Client: One residue gives this site away: a cysteine with a glycine on either side, in an exposed loop. The target is a 4Fe-4S ferredoxin-type domain-containing protein from Actinomycetota, and the binder is a nanobody.
Target sequence: MRVFAVTGDCAGCGACLRTCPERAIRPAPRGSPAPLVVLEDRCTGCAECAEVCPVVACVQVEEGEERD
Starting nanobody: QVQLQESGGGLVQPGGSLRLSCAASGDISELFLDGWYRQSPGKQRELVATIFYDDRRYHVYSVKGRFTISRENAKNAWYLQMNSLKPEDTGVYYCHAIDDDLRYSWGQGTQVTVSS

Structure prediction before any mutation:
């Protein structure tokens, strides 16, 4: 299933937080490779976060896939 | 929701330096991120730099190598060191925070003018 993830390239602008219709994007636990995490059980794969991200930090992944 | 107040703006010649400070009314160790935005005449407010809860930092390309964001949790403050200033950096600088409930806070802004 298509889901999205936030990478370490995130600029902290908050656009993806405002746009996600499922409110699936949350601050990541300390030690995570990125500052934000997408809750995969809420993500519908709509791609809205990737469309609004000014630094291309929201990327498509397979559910459960590890990210750089 | 924290209250934010900027200081340190002013008039400086090109090539000069300024250090902006943001004082917060509450414990900033609980914030998800802190940052700086600016608004130049005739343009929209734009992100300049961010520091995240885990000390990860971002600087917009136009200021990389010249500006440095930093934070002092014990003083409930964060800073923007601005070196090698250019006339294009002229604008109103706003400090900004997002808390752990994803609420946004803004300061009132401080003027930075870089004039030859």
């Amino acid at each position: 299933m298509r889901v999205f993830a936030v990478t370490g390239d995130c600029a902290g602008c908050g656009a993806c937080l405002r746009t996600c219709p499922e409110r699936a994007i949350r601050p990541a636990p300390r030690g995570s490779p990125a500052p934000l995490v997408v809750l995969e059980d809420r993500c519908t794969g709509c791609a809205e976060c990737a469309e609004v991200c000014p630094v291309v930090a929201c990327v498509q992944v397979e559910e459960g896939e590890e990210r750089d | 929701q924290v209250q934010l107040q900027e200081s340190g703006g002013g008039l400086v010649q090109p090539g000069g330096s300024l250090r902006l400070s943001c004082a917060a009314s509450g414990d900033i160790s609980e914030l998800f991120l802190d940052g700086w935005y600016r608004q130049s005449p005739g343009k929209q407010r734009e992100l300049v730099a961010t520091i995240f809860y885990d000390d990860r930092r971002y600087h917009v390309y136009s200021v990389k190598g010249r500006f440095t964001i930093s934070r002092e949790n014990a003083k409930n403050a964060w800073y923007l060191q601005m070196n090698s200033l250019k006339p294009e950096d002229t604008g109103v600088y706003y400090c900004h925070a997002i808390d752990d409930d994803l609420r946004y806070s803004w300061g009132q802004g401080t003027q930075v003018t870089v004039s030859s």
That cysteine is Cys13. What surrounds it?

Consultant: Cysteines in such domains typically hold an iron–sulfur cluster. Around Cys13, the target's loop from Gly8 to Gly14 offers small side chains and exposed backbone. Leu17 and Arg18 follow on a helix, and the stretch from Pro27 to Leu36 adds prolines and a charged residue, Arg30. In the starting model, the binder's Phe32 (CDR1) lies against Pro27, Pro35 and Leu36. Its CDR2 spans the cysteine loop and the proline stretch, while Leu102 and Tyr104 (CDR3) reach Leu17 and Arg18. Numbering simply runs along each chain, not by an antibody scheme. All binding outcomes discussed here, like the structures, are computational predictions, not laboratory measurements.

Client: Start with F52M in CDR2. Phe52 of the binder touches Cys10, Ala11, Gly12 and Pro35 on the target. What does methionine do?

Consultant: The substitution is expected to help, so it joins the parent sequence. Met52 keeps Gly12 and Pro35 but gives up Cys10 and Ala11, and the whole binder shifts. Binder Tyr37 now hydrogen-bonds to Arg18, and Thr50 moves its hydrogen bond from the backbone of Ala11 to that of Gly12. A slimmer, flexible side chain may let the loops settle closer, though that is an inference.

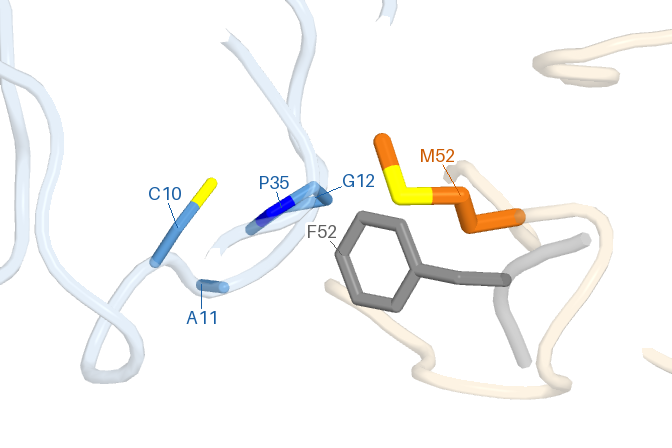
Close-up of F52M, with the old side chain in gray, the new one in orange, and target residues Cys10, Ala11, Gly12 and Pro35 in blue. Only one of the repeated predictions is pictured each time, with dashes for its possible hydrogen bonds; the text counts only contacts that most of the models share.

Client: Next, Y58R, also in CDR2. Tyr58 rests on Ala11, Cys13 and Pro54. Can arginine stand in?

Consultant: In this parent sequence it is expected to hurt badly, and the parent stays as it was. The model finds no placement of the variant that it can trust, so there are no new contacts to read. A likely reason is that a charged chain does not replace the tyrosine ring against these small, mostly apolar residues.

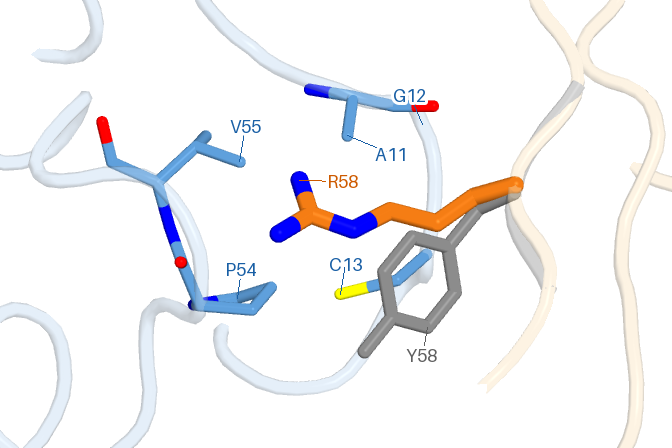
Close-up of Y58R laid onto the earlier design's pose, with target residues Ala11, Gly12, Cys13, Pro54 and Val55.

Client: One position earlier, R57Y. Arg57 only grazes Ala11 at the edge of the interface. Does a tyrosine matter there?

Consultant: The variant is expected to hurt, plainly but not drastically, and is not carried forward. Tyr57 makes the same glancing contact with Ala11, so the contacts do not explain the loss.

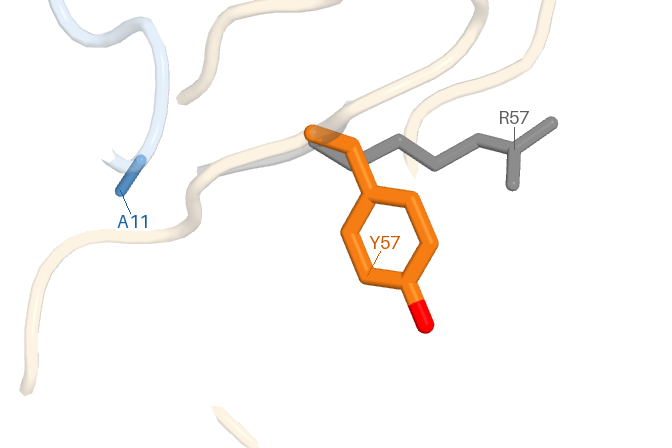
Close-up of R57Y beside target residue Ala11.

Client: Now a pair, F32R/Y53W. Phe32 in CDR1 covers Pro27, Pro35 and Leu36, while Tyr53 in CDR2 lies along Arg30. What follows?

Consultant: A large predicted loss, and the parent sequence is unchanged. The modelled complex no longer has a dependable pose. Arginine puts a positive charge where the target shows an apolar patch, which probably counts against it. Because the two substitutions arrive together, the share due to Trp53 is unknown.

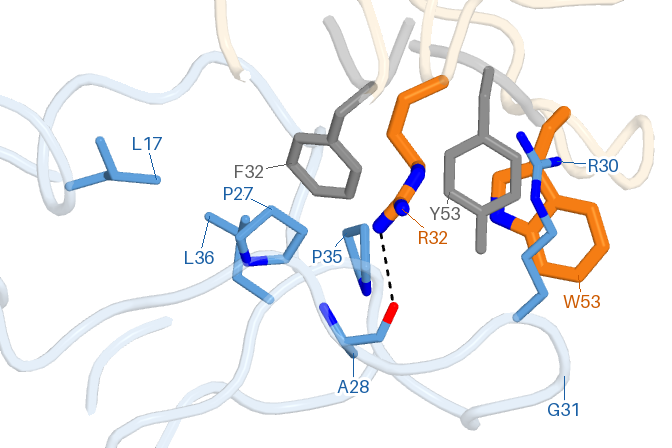
Close-up of F32R/Y53W with target residues Leu17, Pro27, Ala28, Arg30, Gly31, Pro35 and Leu36.

Client: The same two positions, different chemistry: F32I/Y53D. The old contacts are those just described. Isoleucine is at least apolar, and aspartate could attract Arg30.

Consultant: Even so, the pair is expected to hurt severely, and it is dropped. Again the prediction gives no reliable pose, so any attraction between Asp53 and Arg30 remains hypothetical. Both substitutions remove an aromatic ring, and that shared loss may be the problem, but the pair cannot show which one matters more.

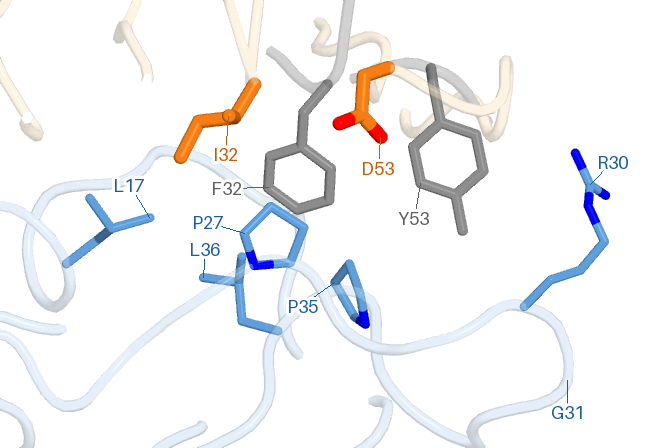
Close-up of F32I/Y53D with target residues Leu17, Pro27, Arg30, Gly31, Pro35 and Leu36.

Client: Over to CDR3 and D100W. Asp100 forms a salt bridge with Arg30. Is that worth trading for a tryptophan?

Consultant: By the predictions, yes: D100W is expected to help and is carried forward alongside F52M. Trp100 lies against both Pro27 and Arg30, and binder Tyr53 gains a hydrogen bond to the backbone of Gly31. The likely reason is that a large aromatic surface covers proline and the arginine side chain together, which outweighs a single charge pair.

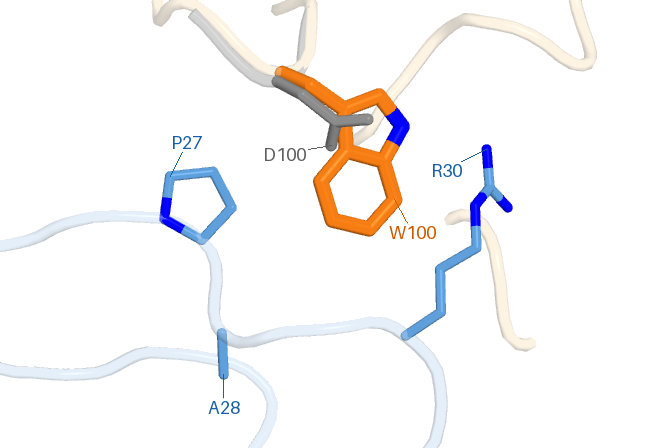
Close-up of D100W with target residues Pro27, Ala28 and Arg30.

Client: What about F32D/W100D? Phe32 now sits on Pro27 and Leu36, and Trp100 on Pro27 and Arg30.

Consultant: This variant is expected to hurt by a wide margin, so both aromatic residues stay. No trustworthy pose comes back. Asp100 on its own would simply restore the previous parent, which does have a modelled pose. That points to Asp32 as the greater trouble, probably because a negative charge suits an apolar patch poorly.

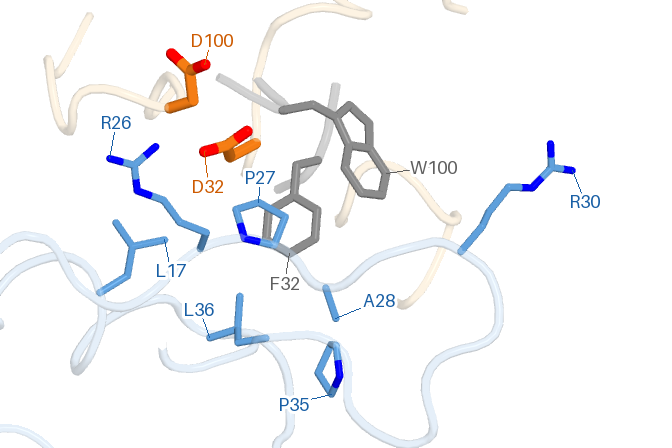
Close-up of F32D/W100D with target residues Leu17, Arg26, Pro27, Ala28, Arg30, Pro35 and Leu36.

Client: With Trp100 in place, does Y58R deserve another look? Tyr58 still touches Ala11, Cys13 and Pro54.

Consultant: The answer does not change: a large loss is expected, and Tyr58 stays. The variant again lacks a pose the model can stand behind. Trp100 meets the target at Pro27 and Arg30, away from Tyr58's contacts, so it plausibly does nothing to make up for the missing ring.

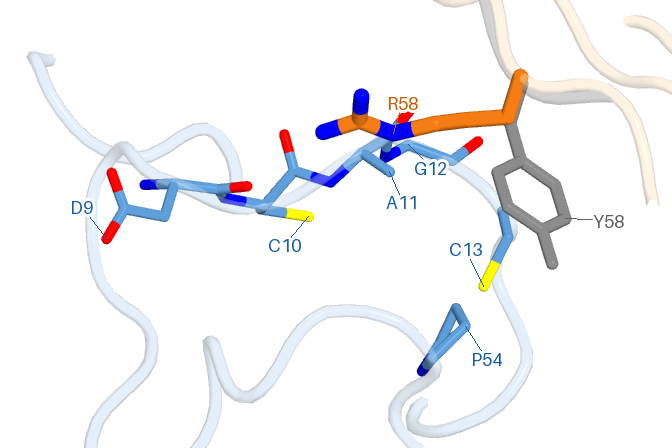
Close-up of Y58R, in the parent carrying Trp100, laid onto the earlier design's pose with target residues Asp9, Cys10, Ala11, Gly12, Cys13 and Pro54.

Client: Then an uncharged option at that position, Y58M, with the same contacts at stake.

Consultant: It too is expected to hurt strongly, and it is set aside. Here there is a pose to read: Met58 holds on to Ala11 and Cys13 but loses Pro54. Elsewhere, the backbone of binder Ser29 drops its hydrogen bond to Arg30. Less cover over Pro54 may contribute, yet these small changes do not fully account for so large a drop.

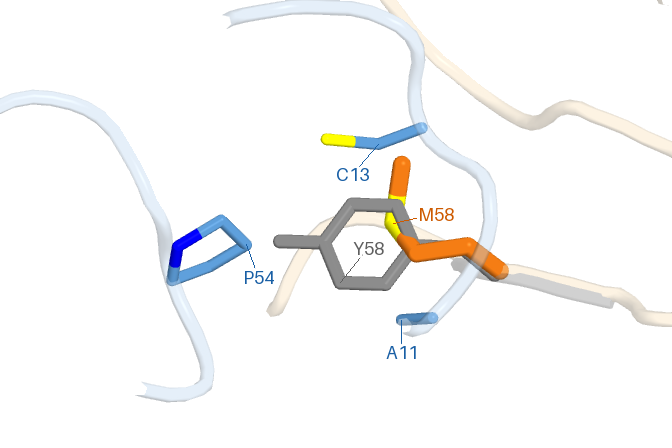
Close-up of Y58M with target residues Ala11, Cys13 and Pro54.

Client: Y53Q isolates position 53. Tyr53 lies on Arg30 and hydrogen-bonds to the backbone of Gly31. Could glutamine's polar end do as well?

Consultant: It is expected to hurt, though not on the scale of the position 58 variants, and the parent sequence keeps its tyrosine. Gln53 does form a hydrogen bond to Arg30, but the aromatic surface and the bond to Gly31 are gone, as is Ser29's backbone bond to Arg30. One polar contact probably does not repay the lost ring.

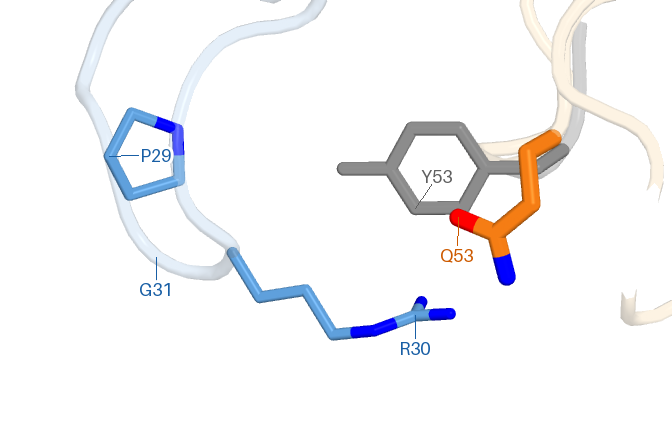
Close-up of Y53Q with target residues Pro29, Arg30 and Gly31.

Client: Next, F32Y/Y104D. Phe32 covers Pro27 and Leu36; Tyr104, in CDR3, rests on Arg18.

Consultant: Together they are expected to hurt, and neither is kept. Tyr32 holds Pro27 and Leu36 and even adds a hydrogen bond to the backbone of Pro35. Asp104, by contrast, has no steady contact with the target. The lost cover on Arg18 is the visible deficit, so it may be the cause, but the pair does not prove that Tyr32 is harmless.

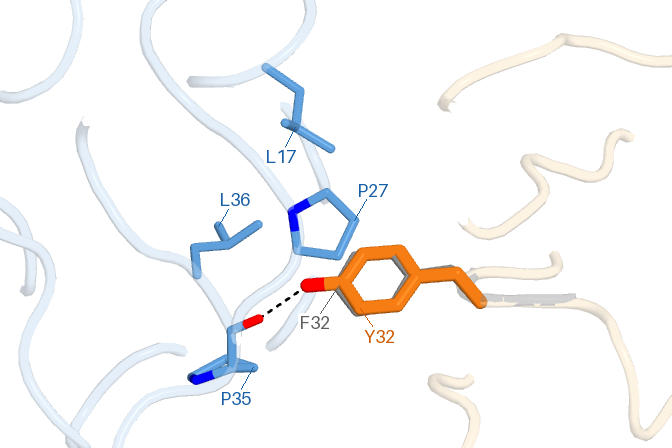
Close-up of F32Y, from the variant F32Y/Y104D, with target residues Leu17, Pro27, Pro35 and Leu36.

Client: R56L/Y104F next. Arg56 in CDR2 hydrogen-bonds to the backbone of Cys10 and lies over Ala11, Gly12 and Pro35. Tyr104 still sits on Arg18.

Consultant: A plain loss is expected, and the parent sequence stands. Leu56 retains only Ala11, whereas Phe104 keeps Arg18 and adds Leu17. Several CDR3 contacts appear, but Tyr53 loses its bond to Gly31. The likeliest weakness is that leucine cannot make arginine's hydrogen bond to the loop backbone, though the two substitutions are not separated.

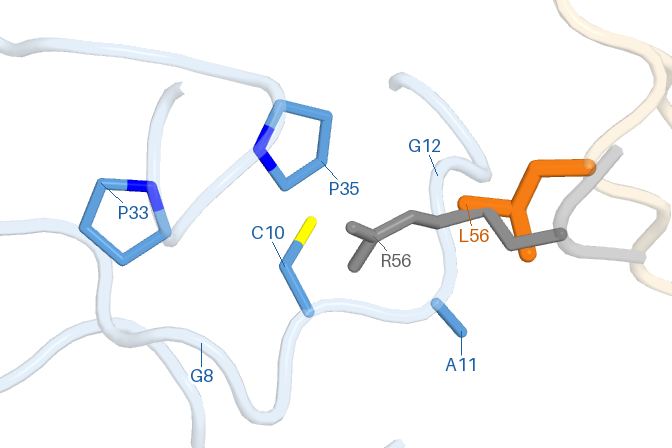
Close-up of R56L, from the variant R56L/Y104F, with target residues Gly8, Cys10, Ala11, Gly12, Pro33 and Pro35.

Client: Another CDR3 pair: I98W/Y104Q. Ile98 makes only marginal contact with Leu17, and Tyr104 covers Arg18.

Consultant: This one is expected to help, so Trp98 and Gln104 enter the parent sequence. Trp98 now sits firmly on Leu17. Gln104 hardly meets Arg18, but binder Tyr37 moves against that arginine instead. Extra apolar surface on Leu17 is a plausible source of the gain, although the pair leaves the credit shared.

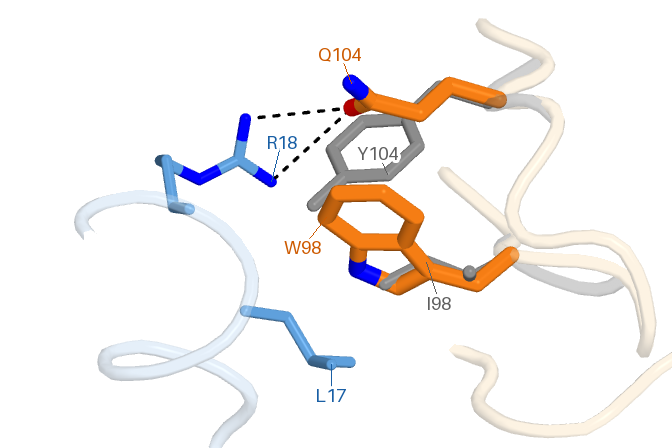
Close-up of I98W/Y104Q with target residues Leu17 and Arg18.

Client: Does that new CDR3 change the case for Y58R? The tyrosine's contacts are still Ala11, Cys13 and Pro54.

Consultant: Not by itself. The substitution is still expected to hurt greatly, and it is left out. The model again offers no pose to rely on, and the earlier inference holds: in this setting, the charged chain does not make up for the ring.

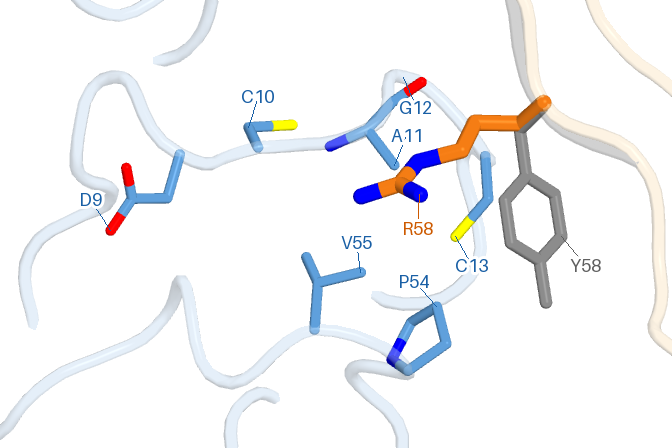
Close-up of Y58R, in the parent carrying Trp98 and Gln104, laid onto the earlier design's pose with target residues Asp9, Cys10, Ala11, Gly12, Cys13, Pro54 and Val55.

Client: Consider L33T/M52L. Leu33 in CDR1 touches Gly12, and Met52 touches Pro35.

Consultant: The pair is expected to hurt, and the parent is unchanged. Thr33 stays on Gly12 and adds a hydrogen bond to its backbone, while Leu52 keeps Pro35. Phe32 and Leu47 gain contacts too, but Tyr37 leaves Arg18 and Ser29 loses its bond to Arg30. With gains and losses mixed, the contacts do not settle the cause.

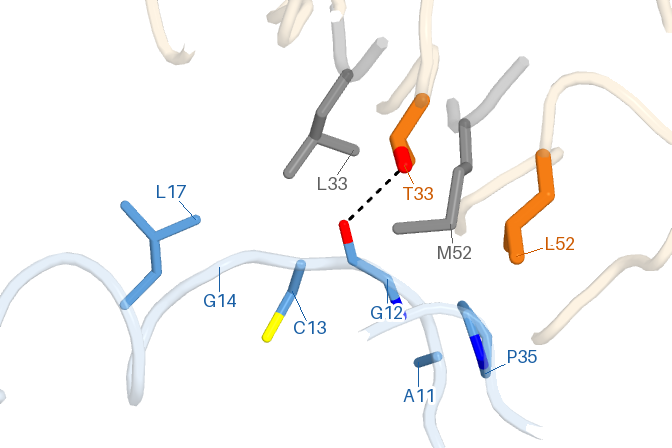
Close-up of L33T/M52L with target residues Ala11, Gly12, Cys13, Gly14, Leu17 and Pro35.

Client: Now L33T with Y58R, so L33T/Y58R. Leu33 meets Gly12; Tyr58 meets Ala11, Cys13 and Pro54.

Consultant: This combination is expected to help, and both substitutions are carried forward. The binder shifts. Thr33 hydrogen-bonds to the backbone of Gly12, and Arg58 does the same with Gly8 and Cys10 while resting on Ala11. Leu47 takes up contact with Cys13 and Pro54. Tyr37 and Ser29 lose the same contacts as in the previous variant, so those losses are not decisive. In this same parent, Y58R alone is expected to hurt greatly, so arginine's benefit depends on Thr33. Probably the smaller, polar threonine favors a pose in which arginine reaches the loop backbone.

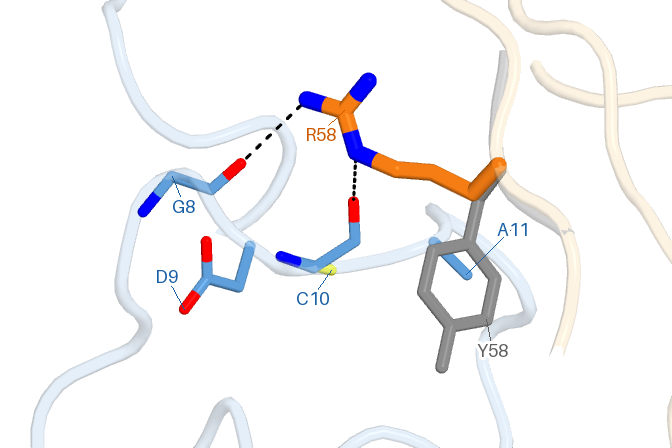
Close-up of Y58R, from the variant L33T/Y58R, with the old binder laid onto the new pose and target residues Gly8, Asp9, Cys10 and Ala11.

Client: In the shifted pose, test W98I/Q104Y. Trp98 hydrogen-bonds to the backbone of Gly12 and Cys13 and spreads over both, plus Gly14, Leu17, Pro27 and Leu36. Gln104 hydrogen-bonds to Arg18 and lies against it.

Consultant: A severe loss is expected, so Trp98 and Gln104 remain. Ile98 is left with Cys13 alone, and Tyr104 rests on Arg18 without the hydrogen bond. The collapse of tryptophan's broad contact is probably the main cost, but the pair does not isolate it.

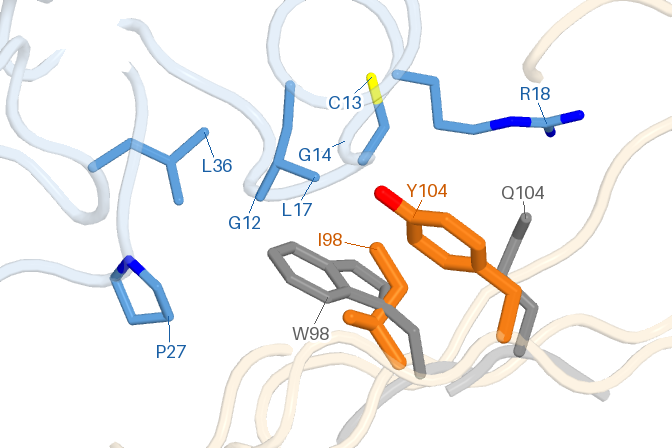
Close-up of W98I/Q104Y with target residues Gly12, Cys13, Gly14, Leu17, Arg18, Pro27 and Leu36.

Client: And Y53F/R56G? Tyr53 lies on Arg30. Arg56 hydrogen-bonds to the backbone of Ser32 and Pro33 and touches Pro35.

Consultant: Expect a large loss; the parent sequence keeps both residues. The model cannot place this variant dependably. Glycine has no side chain to replace arginine's bonds and contact, which is the likelier fault, since phenylalanine preserves the ring at 53. That remains an inference from a pair.

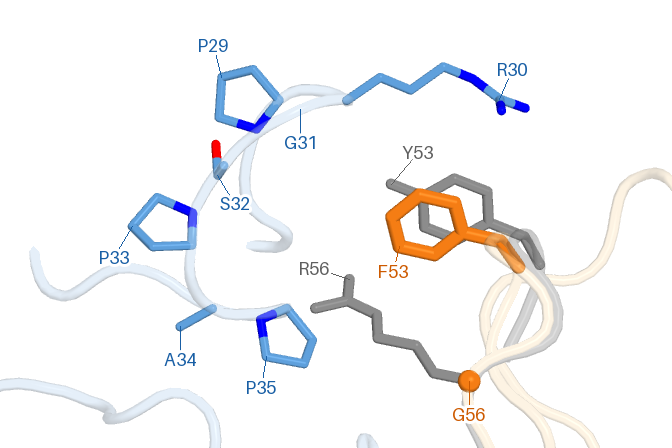
Close-up of Y53F/R56G with target residues Pro29, Arg30, Gly31, Ser32, Pro33, Ala34 and Pro35.

Client: F32Y/R58F, then. Phe32 covers Pro27, Pro35 and Leu36; Arg58 hydrogen-bonds to the backbone of Gly8 and Cys10 and rests on Ala11.

Consultant: The pair is expected to hurt heavily and is not adopted. Tyr32 keeps all three contacts and adds a hydrogen bond to the backbone of Pro35. Phe58 touches Ala11 and Val55 but cannot hydrogen-bond to Gly8 or Cys10 through its side chain. Thr50 also leaves Ala11, and Trp98 leaves Gly12. Losing arginine's polar reach is the probable cause, with tyrosine's share unresolved.

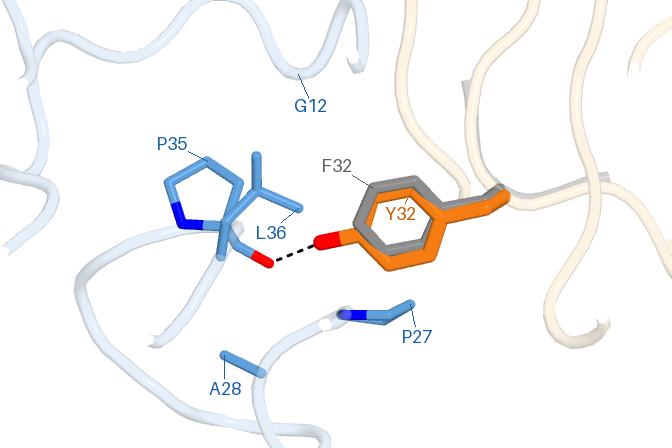
Close-up of F32Y, from the variant F32Y/R58F, with target residues Gly12, Pro27, Ala28, Pro35 and Leu36.

Client: Which sequence comes out on top, then?

Consultant: The parent sequence carrying L33T, F52M, Y58R, I98W, D100W and Y104Q. It is predicted to be far better than the starting nanobody, with a confident modelled interface.
Final nanobody: QVQLQESGGGLVQPGGSLRLSCAASGDISELFTDGWYRQSPGKQRELVATIMYDDRRRHVYSVKGRFTISRENAKNAWYLQMNSLKPEDTGVYYCHAWDWDLRQSWGQGTQVTVSS

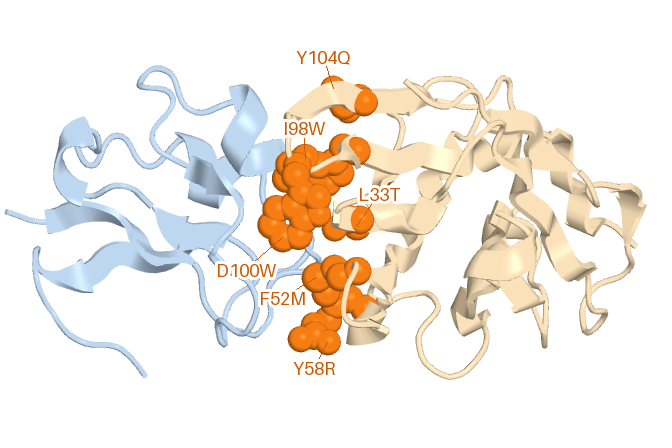
The whole final complex, with the target in pale blue, the binder in pale orange, and the side chains that differ from the start as orange spheres.

Client: So what does this target want from a binder?

Consultant: The predictions favor aromatic cover on the apolar and proline-rich parts, and side chains that hydrogen-bond to the exposed backbone of the loops. In CDR3, Trp100 suits Pro27 and Arg30; that substitution helps on its own. Trp98 suits the cysteine loop, Leu17 and Leu36, and Gln104 suits Arg18, but those two are only ever tested together.

In CDR1, Phe32 serves Pro27, Pro35 and Leu36. Every variant that replaces it is expected to hurt, always with a second substitution, so charge there looks risky and tyrosine is unproven. In CDR2, Tyr53 belongs over Arg30: glutamine alone hurts, and the other replacements fail in pairs. Arg56 supplies hydrogen bonds to the backbone of Ser32 and Pro33, and leucine and glycine there both come with losses. Met52 improves on phenylalanine, while leucine is tested only beside Thr33, in a variant expected to hurt.

Position 58 teaches the most. Arginine is favored there only with Thr33, when it can reach the backbone of Gly8 and Cys10; without that partner, tyrosine is the better choice. So avoid judging a residue apart from its neighbors, placing charge against the apolar patch, or giving up the broad rings at positions 32, 53 and 98. Leave Arg57 alone as well, even though its contacts do not say why.